Designing a minibinder for an SMI1/KNR4 family protein

The target is an SMI1/KNR4 family protein from Cyanophyceae, or possibly one domain of it. Its site consists mostly of loops, with some helix and strand, and mixes hydrophobic, polar and acidic side chains.

Target sequence: MDSLIQMQAVIEAPDYEDEFLCPWEVPEFQPLSLIRLSGEMTYPEIGLVVAQLAQYNQIELAKDKQVILSDILKAESLVLPGGIQVISEGQKTISPSCCGGLETWREWIDFLQTDNSPWLGHDPSPWMEHQGDIVRIWSDGGIEPAKNAFYIDVSRSDFKRGLRIVEQELQAFLFCIESWGQEIEFAESRELLQKFNECFDIGML

The starting design is a helical minibinder of 70 residues: MKKLEEEYEEEEEIFEEAFEKVIEEGGKLSKSEKIDKFEEFMTKLLKENGLYLSKFHYKMFFLKFRKKFK

Here is the predicted structure of the unmutated complex.
Amino acid sequence: MDSLIQMQAVIEAPDYEDEFLCPWEVPEFQPLSLIRLSGEMTYPEIGLVVAQLAQYNQIELAKDKQVILSDILKAESLVLPGGIQVISEGQKTISPSCCGGLETWREWIDFLQTDNSPWLGHDPSPWMEHQGDIVRIWSDGGIEPAKNAFYIDVSRSDFKRGLRIVEQELQAFLFCIESWGQEIEFAESRELLQKFNECFDIGML
Amino acid sequence: MKKLEEEYEEEEEIFEEAFEKVIEEGGKLSKSEKIDKFEEFMTKLLKENGLYLSKFHYKMFFLKFRKKFK
């Protein structure tokens, strides 16, 4: 009944409806596609994530890069659209839905200690429940009944393992943030790493 | 960007109002139920005040308030 799964931290790429300009290199991207966060990202990919961060936190991109990055460091809290994506062996995929954010990804870990599903967005509304030692992750139905919902059953141990891997990949992503900052000559590149770590509860150190 | 924040001041106040209403009325609700109720109040209040937010701006404000629920 349970499946082998892969869990990945992802964020949503920009939407073309909001003109996207920034003072550093970004890759070509598909609007609203999901970007995997990992230690294997290229500098342009990191640049896209940082630009999306600025945009979603009301930091104007049409200005000097040193000012933009300093404003990121000054922000009291930061959000990014995204979350955790689950991919099963059978090619079933449950992705972050509308209005989910990366900043609450640890609610998946908290679910190991509670009976209440984390809120995972809407249209569709993914949700999860305990079935003994199995976590059942539903593609939809978390807000209102959904006739076409499917599910992925994951052993509790595989669920824990998947989230540990997400944590490790996010920590590796933080080193990519620091390296990127150094590459574009931002003097506070270490502070940028620390800011991401704190705001997204990544748990480095 | 202070100018952008002032441009959406009325809409952001509605998000604040909806959040406070959920806190006042939802004491027995689960976290997920509180978030659902928040979105319900938001949709109603925006409509009642004749306000419209693009998909981007709705998500931007929603994410900031969503993370505050316990």

All structures and binding changes here are computed predictions, unconfirmed by measurement. Each candidate is made from the working design, the best so far, and compared with it.

Does F61L, in the binder's third helix, do anything to binding? Yes, it is predicted to weaken it. F61 only grazes target Q58, yet the leucine version cannot be placed reliably on the target. The contacts don't explain why, though the ring may support the binder's own fold.

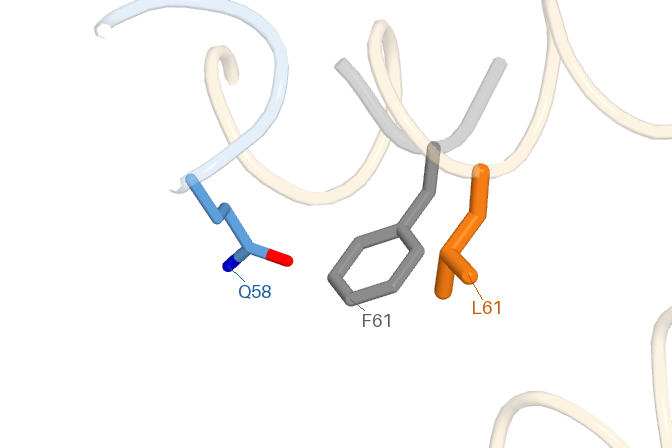
F61L is shown near target Q58, with the old side chain gray, the new one orange and target residues blue. In every panel, a dashed line is a polar contact in that particular model; some don't hold up in repeat predictions, and the text doesn't count them.

Would you agree that K59Q, in the third helix, makes a better binder? The prediction agrees, and this becomes the working design. Lysine forms a salt bridge with target E12. Glutamine gives that up, keeps touching target C98, and hydrogen-bonds to target Y56 and the C99 backbone. A neutral amide, able to both donate and accept hydrogen bonds, seems to suit this spot.

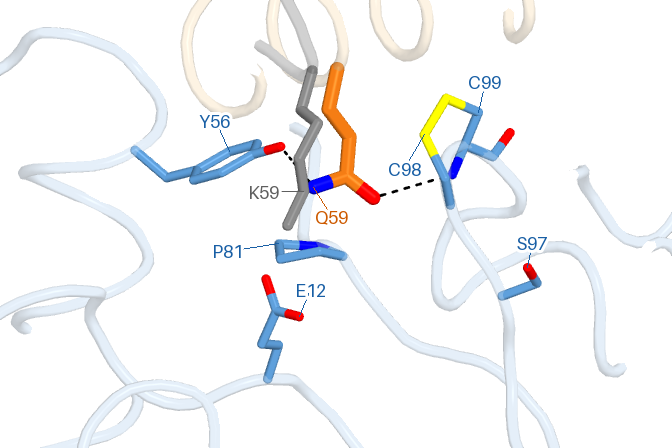
K59Q is shown among target E12, Y56, C98 and C99.

Is the candidate with K31Y, in the second helix, a stronger or weaker binder? Weaker, as modelled. Tyrosine rests against target T104 and E107 but lacks lysine's salt bridge to E107. The binder also shifts, and its F56 and M60 stop packing against target Y56. Either loss could matter.

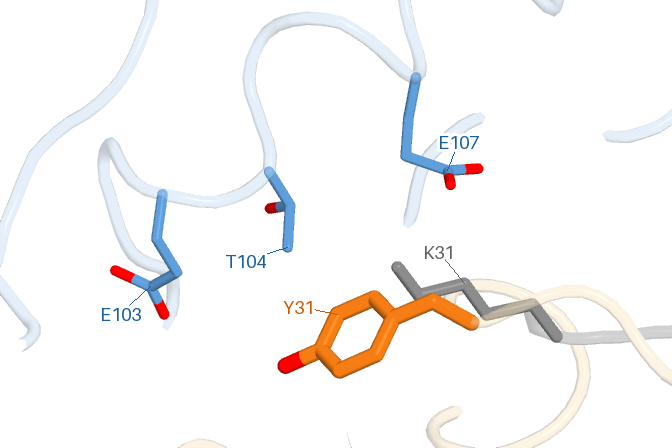
K31Y is shown beside target E103, T104 and E107.

Do M1K, K31E and Q59W together reduce affinity? Yes, predicted affinity falls sharply, and no dependable binding arrangement emerges. K31E would put a negative charge beside target E107, while Q59W replaces the hydrogen-bonding amide with a bulky ring. Both are plausible causes, whereas binder M1 has no lasting target contact.

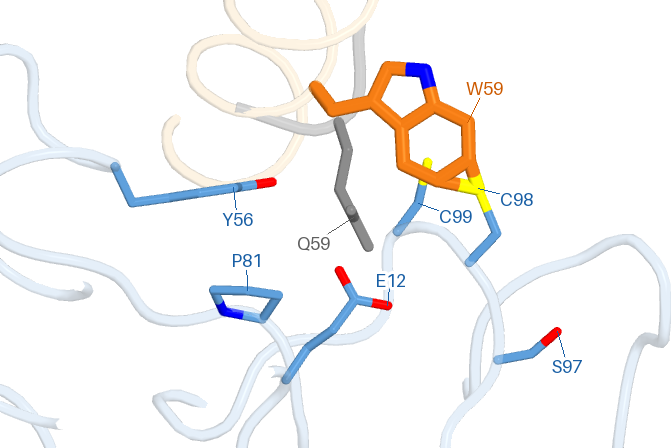
Q59W is shown among target E12, Y56, C98 and C99.

How do E5N, M60Y and K64R affect recognition of the target? Predicted recognition suffers. Binder position 5, in the first helix, stays out of contact. In the third, M60 lies against target Y56 and Q58, but tyrosine only brushes target S77 and V79, and R64 loses lysine's contact with V79. The binder shifts, perhaps because the rigid ring fits less easily than methionine.

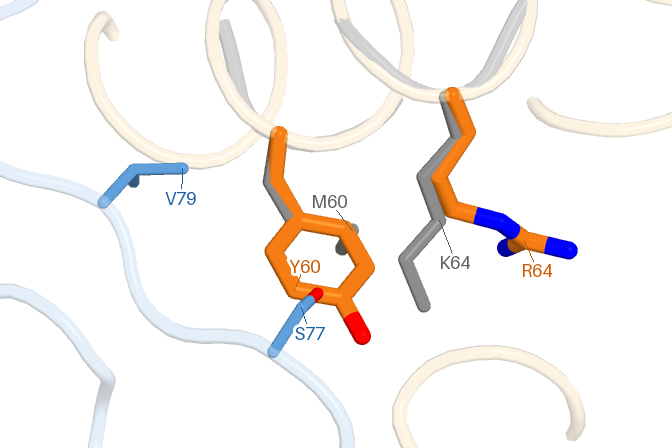
M60Y and K64R are shown near target S77 and V79, with the old binder overlaid on the new pose.

Do L63I and K67I, in the third helix, change binding at all? Yes, they are predicted to weaken it greatly, leaving the binder's placement uncertain. L63 nestles among target Y56, V79 and C99 to G101, while K67 hydrogen-bonds to the backbone of target L78 and C199. Isoleucine's side chain cannot make those bonds, and its branching may fit position 63 poorly.

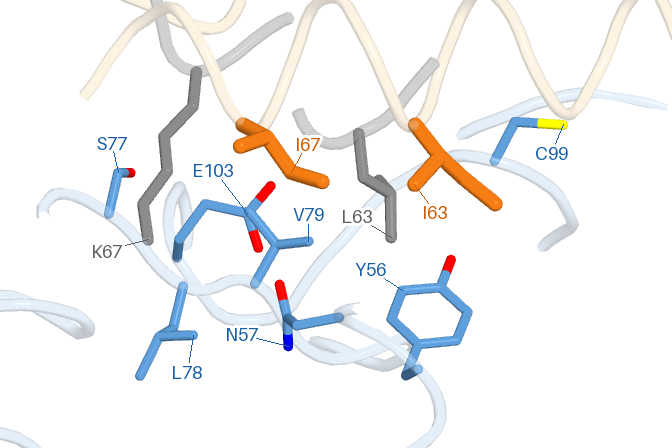
L63I and K67I are shown with target Y56, L78, V79, C99 and E103.

Is it fair to say that I35V, in the second helix, makes a better binder? No, it is predicted to be about equal, so the swap is dropped. Both side chains lean on target W119, suggesting that isoleucine's extra carbon adds little.

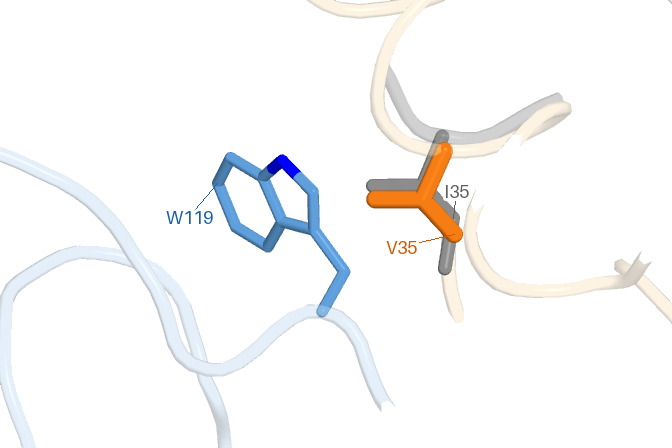
I35V is shown against target W119.

Do K31R and K67R make a stronger or weaker binder? Much weaker, by prediction, with no reliable fit to the target. Both swaps keep the positive charge, so charge alone appears insufficient. Arginine's broader tip may disturb K31's pairing with target E107, K67's bonds to the target backbone, or both.

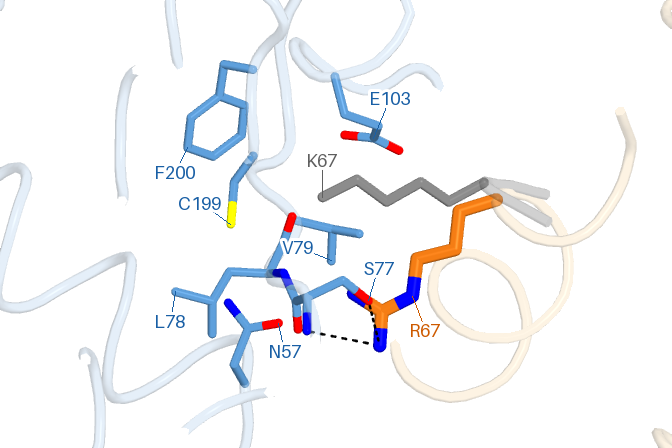
K67R is shown near target S77, L78, E103 and C199.

Do K31Y, D36Y and F62M lower affinity? No, predicted affinity rises, and all three enter the working design. In the second helix, D36 scarcely reaches the target, whereas Y36 lies against target W119, G142 and I143 and hydrogen-bonds to the G142 backbone. The binder shifts, with Y31 hydrogen-bonding to target E107 and M62 keeping contact with target W119 but not C99. Since K31Y alone fares worse, the gain probably depends on one or both of its companions.

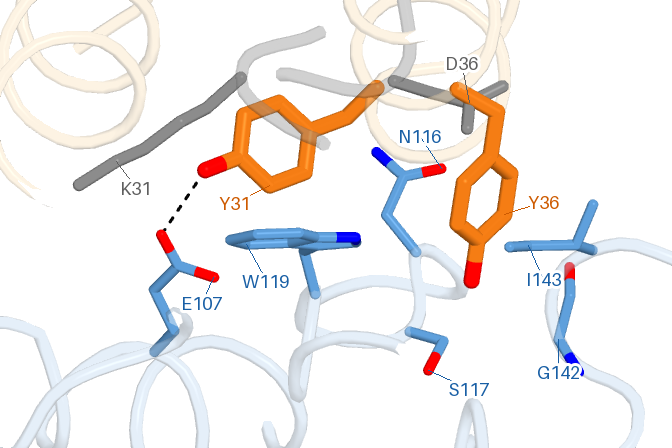
D36Y and K31Y are shown with target E107, W119, G142 and I143.

What do K55P and R66K, in the third helix, do to recognition? Modelled recognition improves, and both are kept. Proline loses a salt bridge to target E12 but still touches C98, and may steady the start of the helix. K66 gives up arginine's bonds to the target backbone while holding target T104 and E107. Binder S30, S32 and E33 also gain contact with target N116. Neither swap can be credited alone.

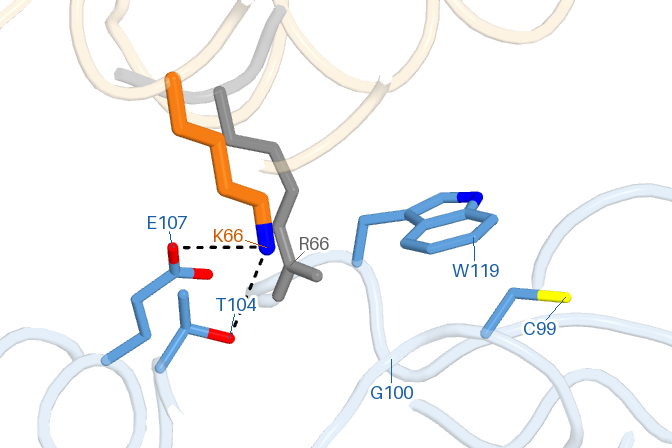
R66K is shown with target G100, T104, E107 and W119.

Does L53I, in a binder loop, do anything to binding? Not really: it is predicted to be neutral and is not kept. Neither side chain makes steady contact with the target, which probably explains the tolerance.

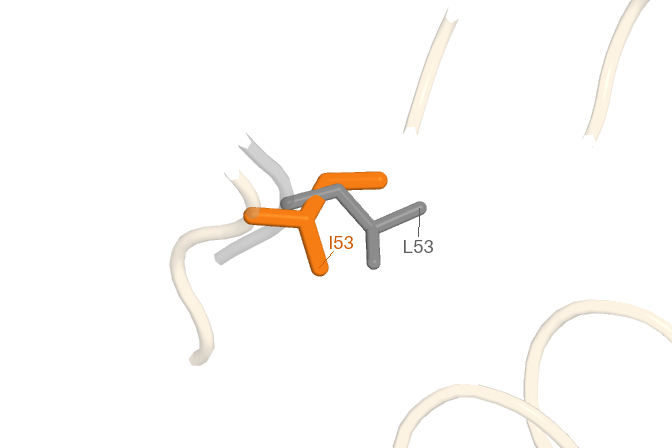
L53I is shown with no target residue close enough to draw.

Would you agree that T43Q, H57F and K68A make a better binder? The prediction has it about equal, so the working design stands. Q43, in the second helix, adds a hydrogen bond to target H122, while binder position 57 still skims target Q58 and position 68 stays free. Binder K66 loses its hydrogen bond to target T104, which may offset the gain.

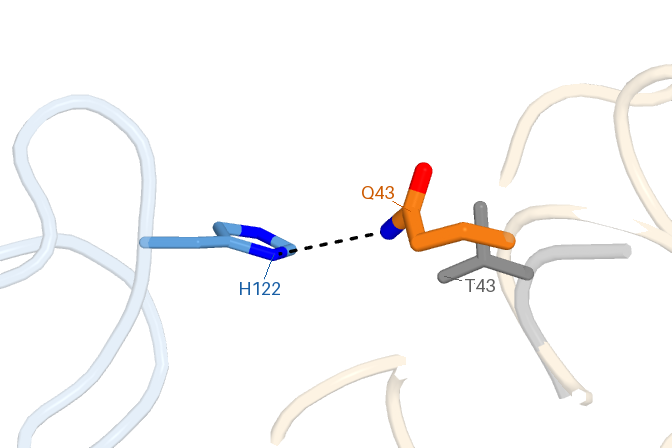
T43Q is shown beside target H122.

Is the candidate with Y58F, in the third helix, stronger or weaker? It is predicted to be weaker. Both rings touch target C99, so the local contacts don't explain the hydroxyl's value. Elsewhere, binder Y31 loses target E107 and binder E33 loses target N116, suggesting an indirect effect.

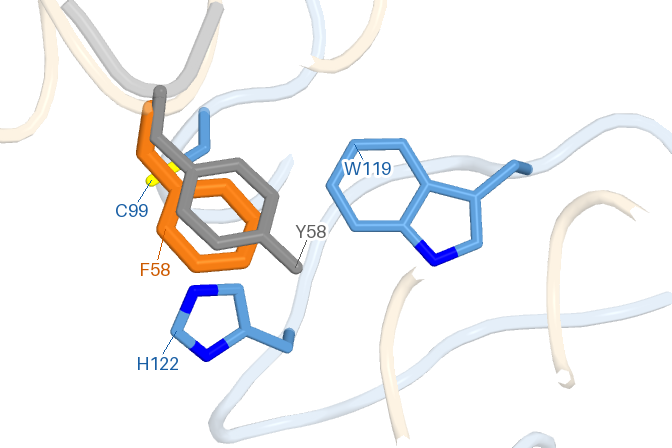
Y58F is shown with target C99, W119 and H122.

Do E7L, F56Q and H57F reduce affinity? No, computed affinity seems steady, and none is kept. Binder position 7 stays off the interface. F56 spans target Y56, N57, Q58 and V79, whereas glutamine touches only Y56. Binder F57 now settles against target Q58, possibly compensating.

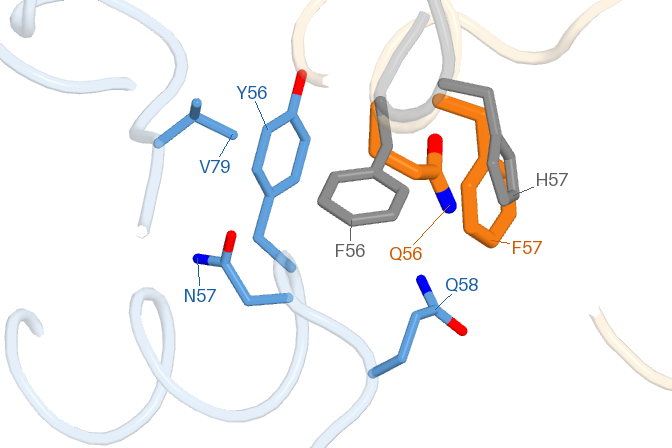
F56Q and H57F are shown with target Y56, N57, Q58 and V79.

How does recognition respond to E33A and E39R, in the second helix? It is predicted to suffer badly. A33 still touches target N116 and R39 still touches target W119, so their contacts don't explain the drop. Binder Y31 does lose target E107, and removing two acids while adding a base may alter how the helix sits.

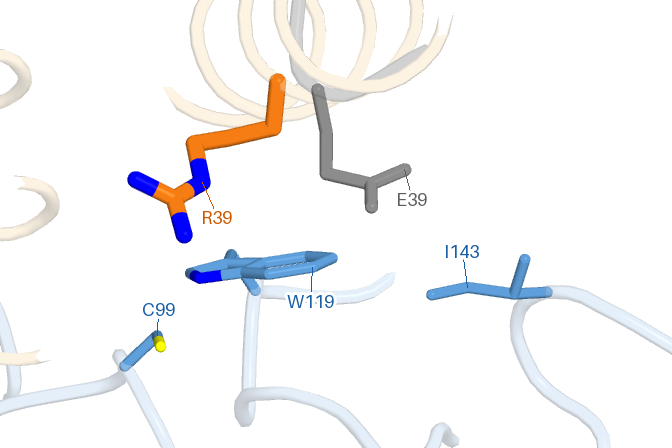
E39R is shown near target C99, W119 and I143.

The best design overall carries K31Y, D36Y, K55P, K59Q, F62M and R66K. It is predicted to bind far better than the start, with a confidently modelled interface: MKKLEEEYEEEEEIFEEAFEKVIEEGGKLSYSEKIYKFEEFMTKLLKENGLYLSPFHYQMFMLKFKKKFK

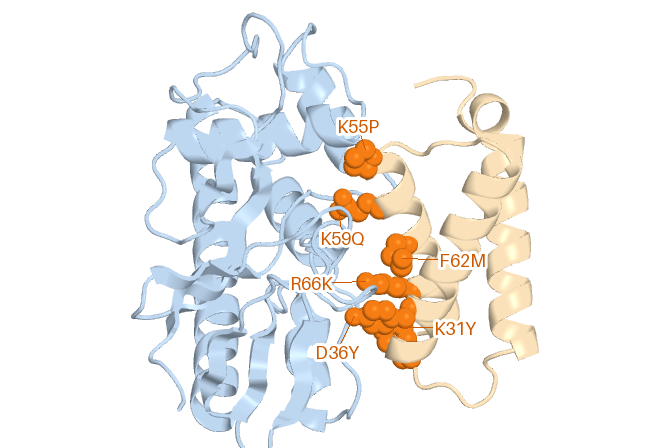
The final complex is shown with the target pale blue, the binder pale orange and the changed side chains as orange spheres.

The predictions favor a binder that engages this target with two helices. On the second helix, they favor tyrosine at 36 against target P118, W119 and I143, beside a branched hydrophobic residue at 35. Tyrosine at 31 bonds to target E107, but is favored only in the company of binder Y36 and M62.

On the third helix, the clearest preference is glutamine at 59, which ends up hydrogen-bonded to target Y56, E103 and the L80 backbone. Tyrosine beats phenylalanine at 58, against target C99. Proline at 55, on target C98, is favored together with lysine at 66, facing target T104 and E107.

The predictions also favor leaving binder F61 alone. Less certainly, because these swaps come in groups, they argue against bulky rings at 59 and 60, isoleucine at 63 and 67, glutamate at 31, arginine at 31 and 67, and replacing the acids at 33 and 39.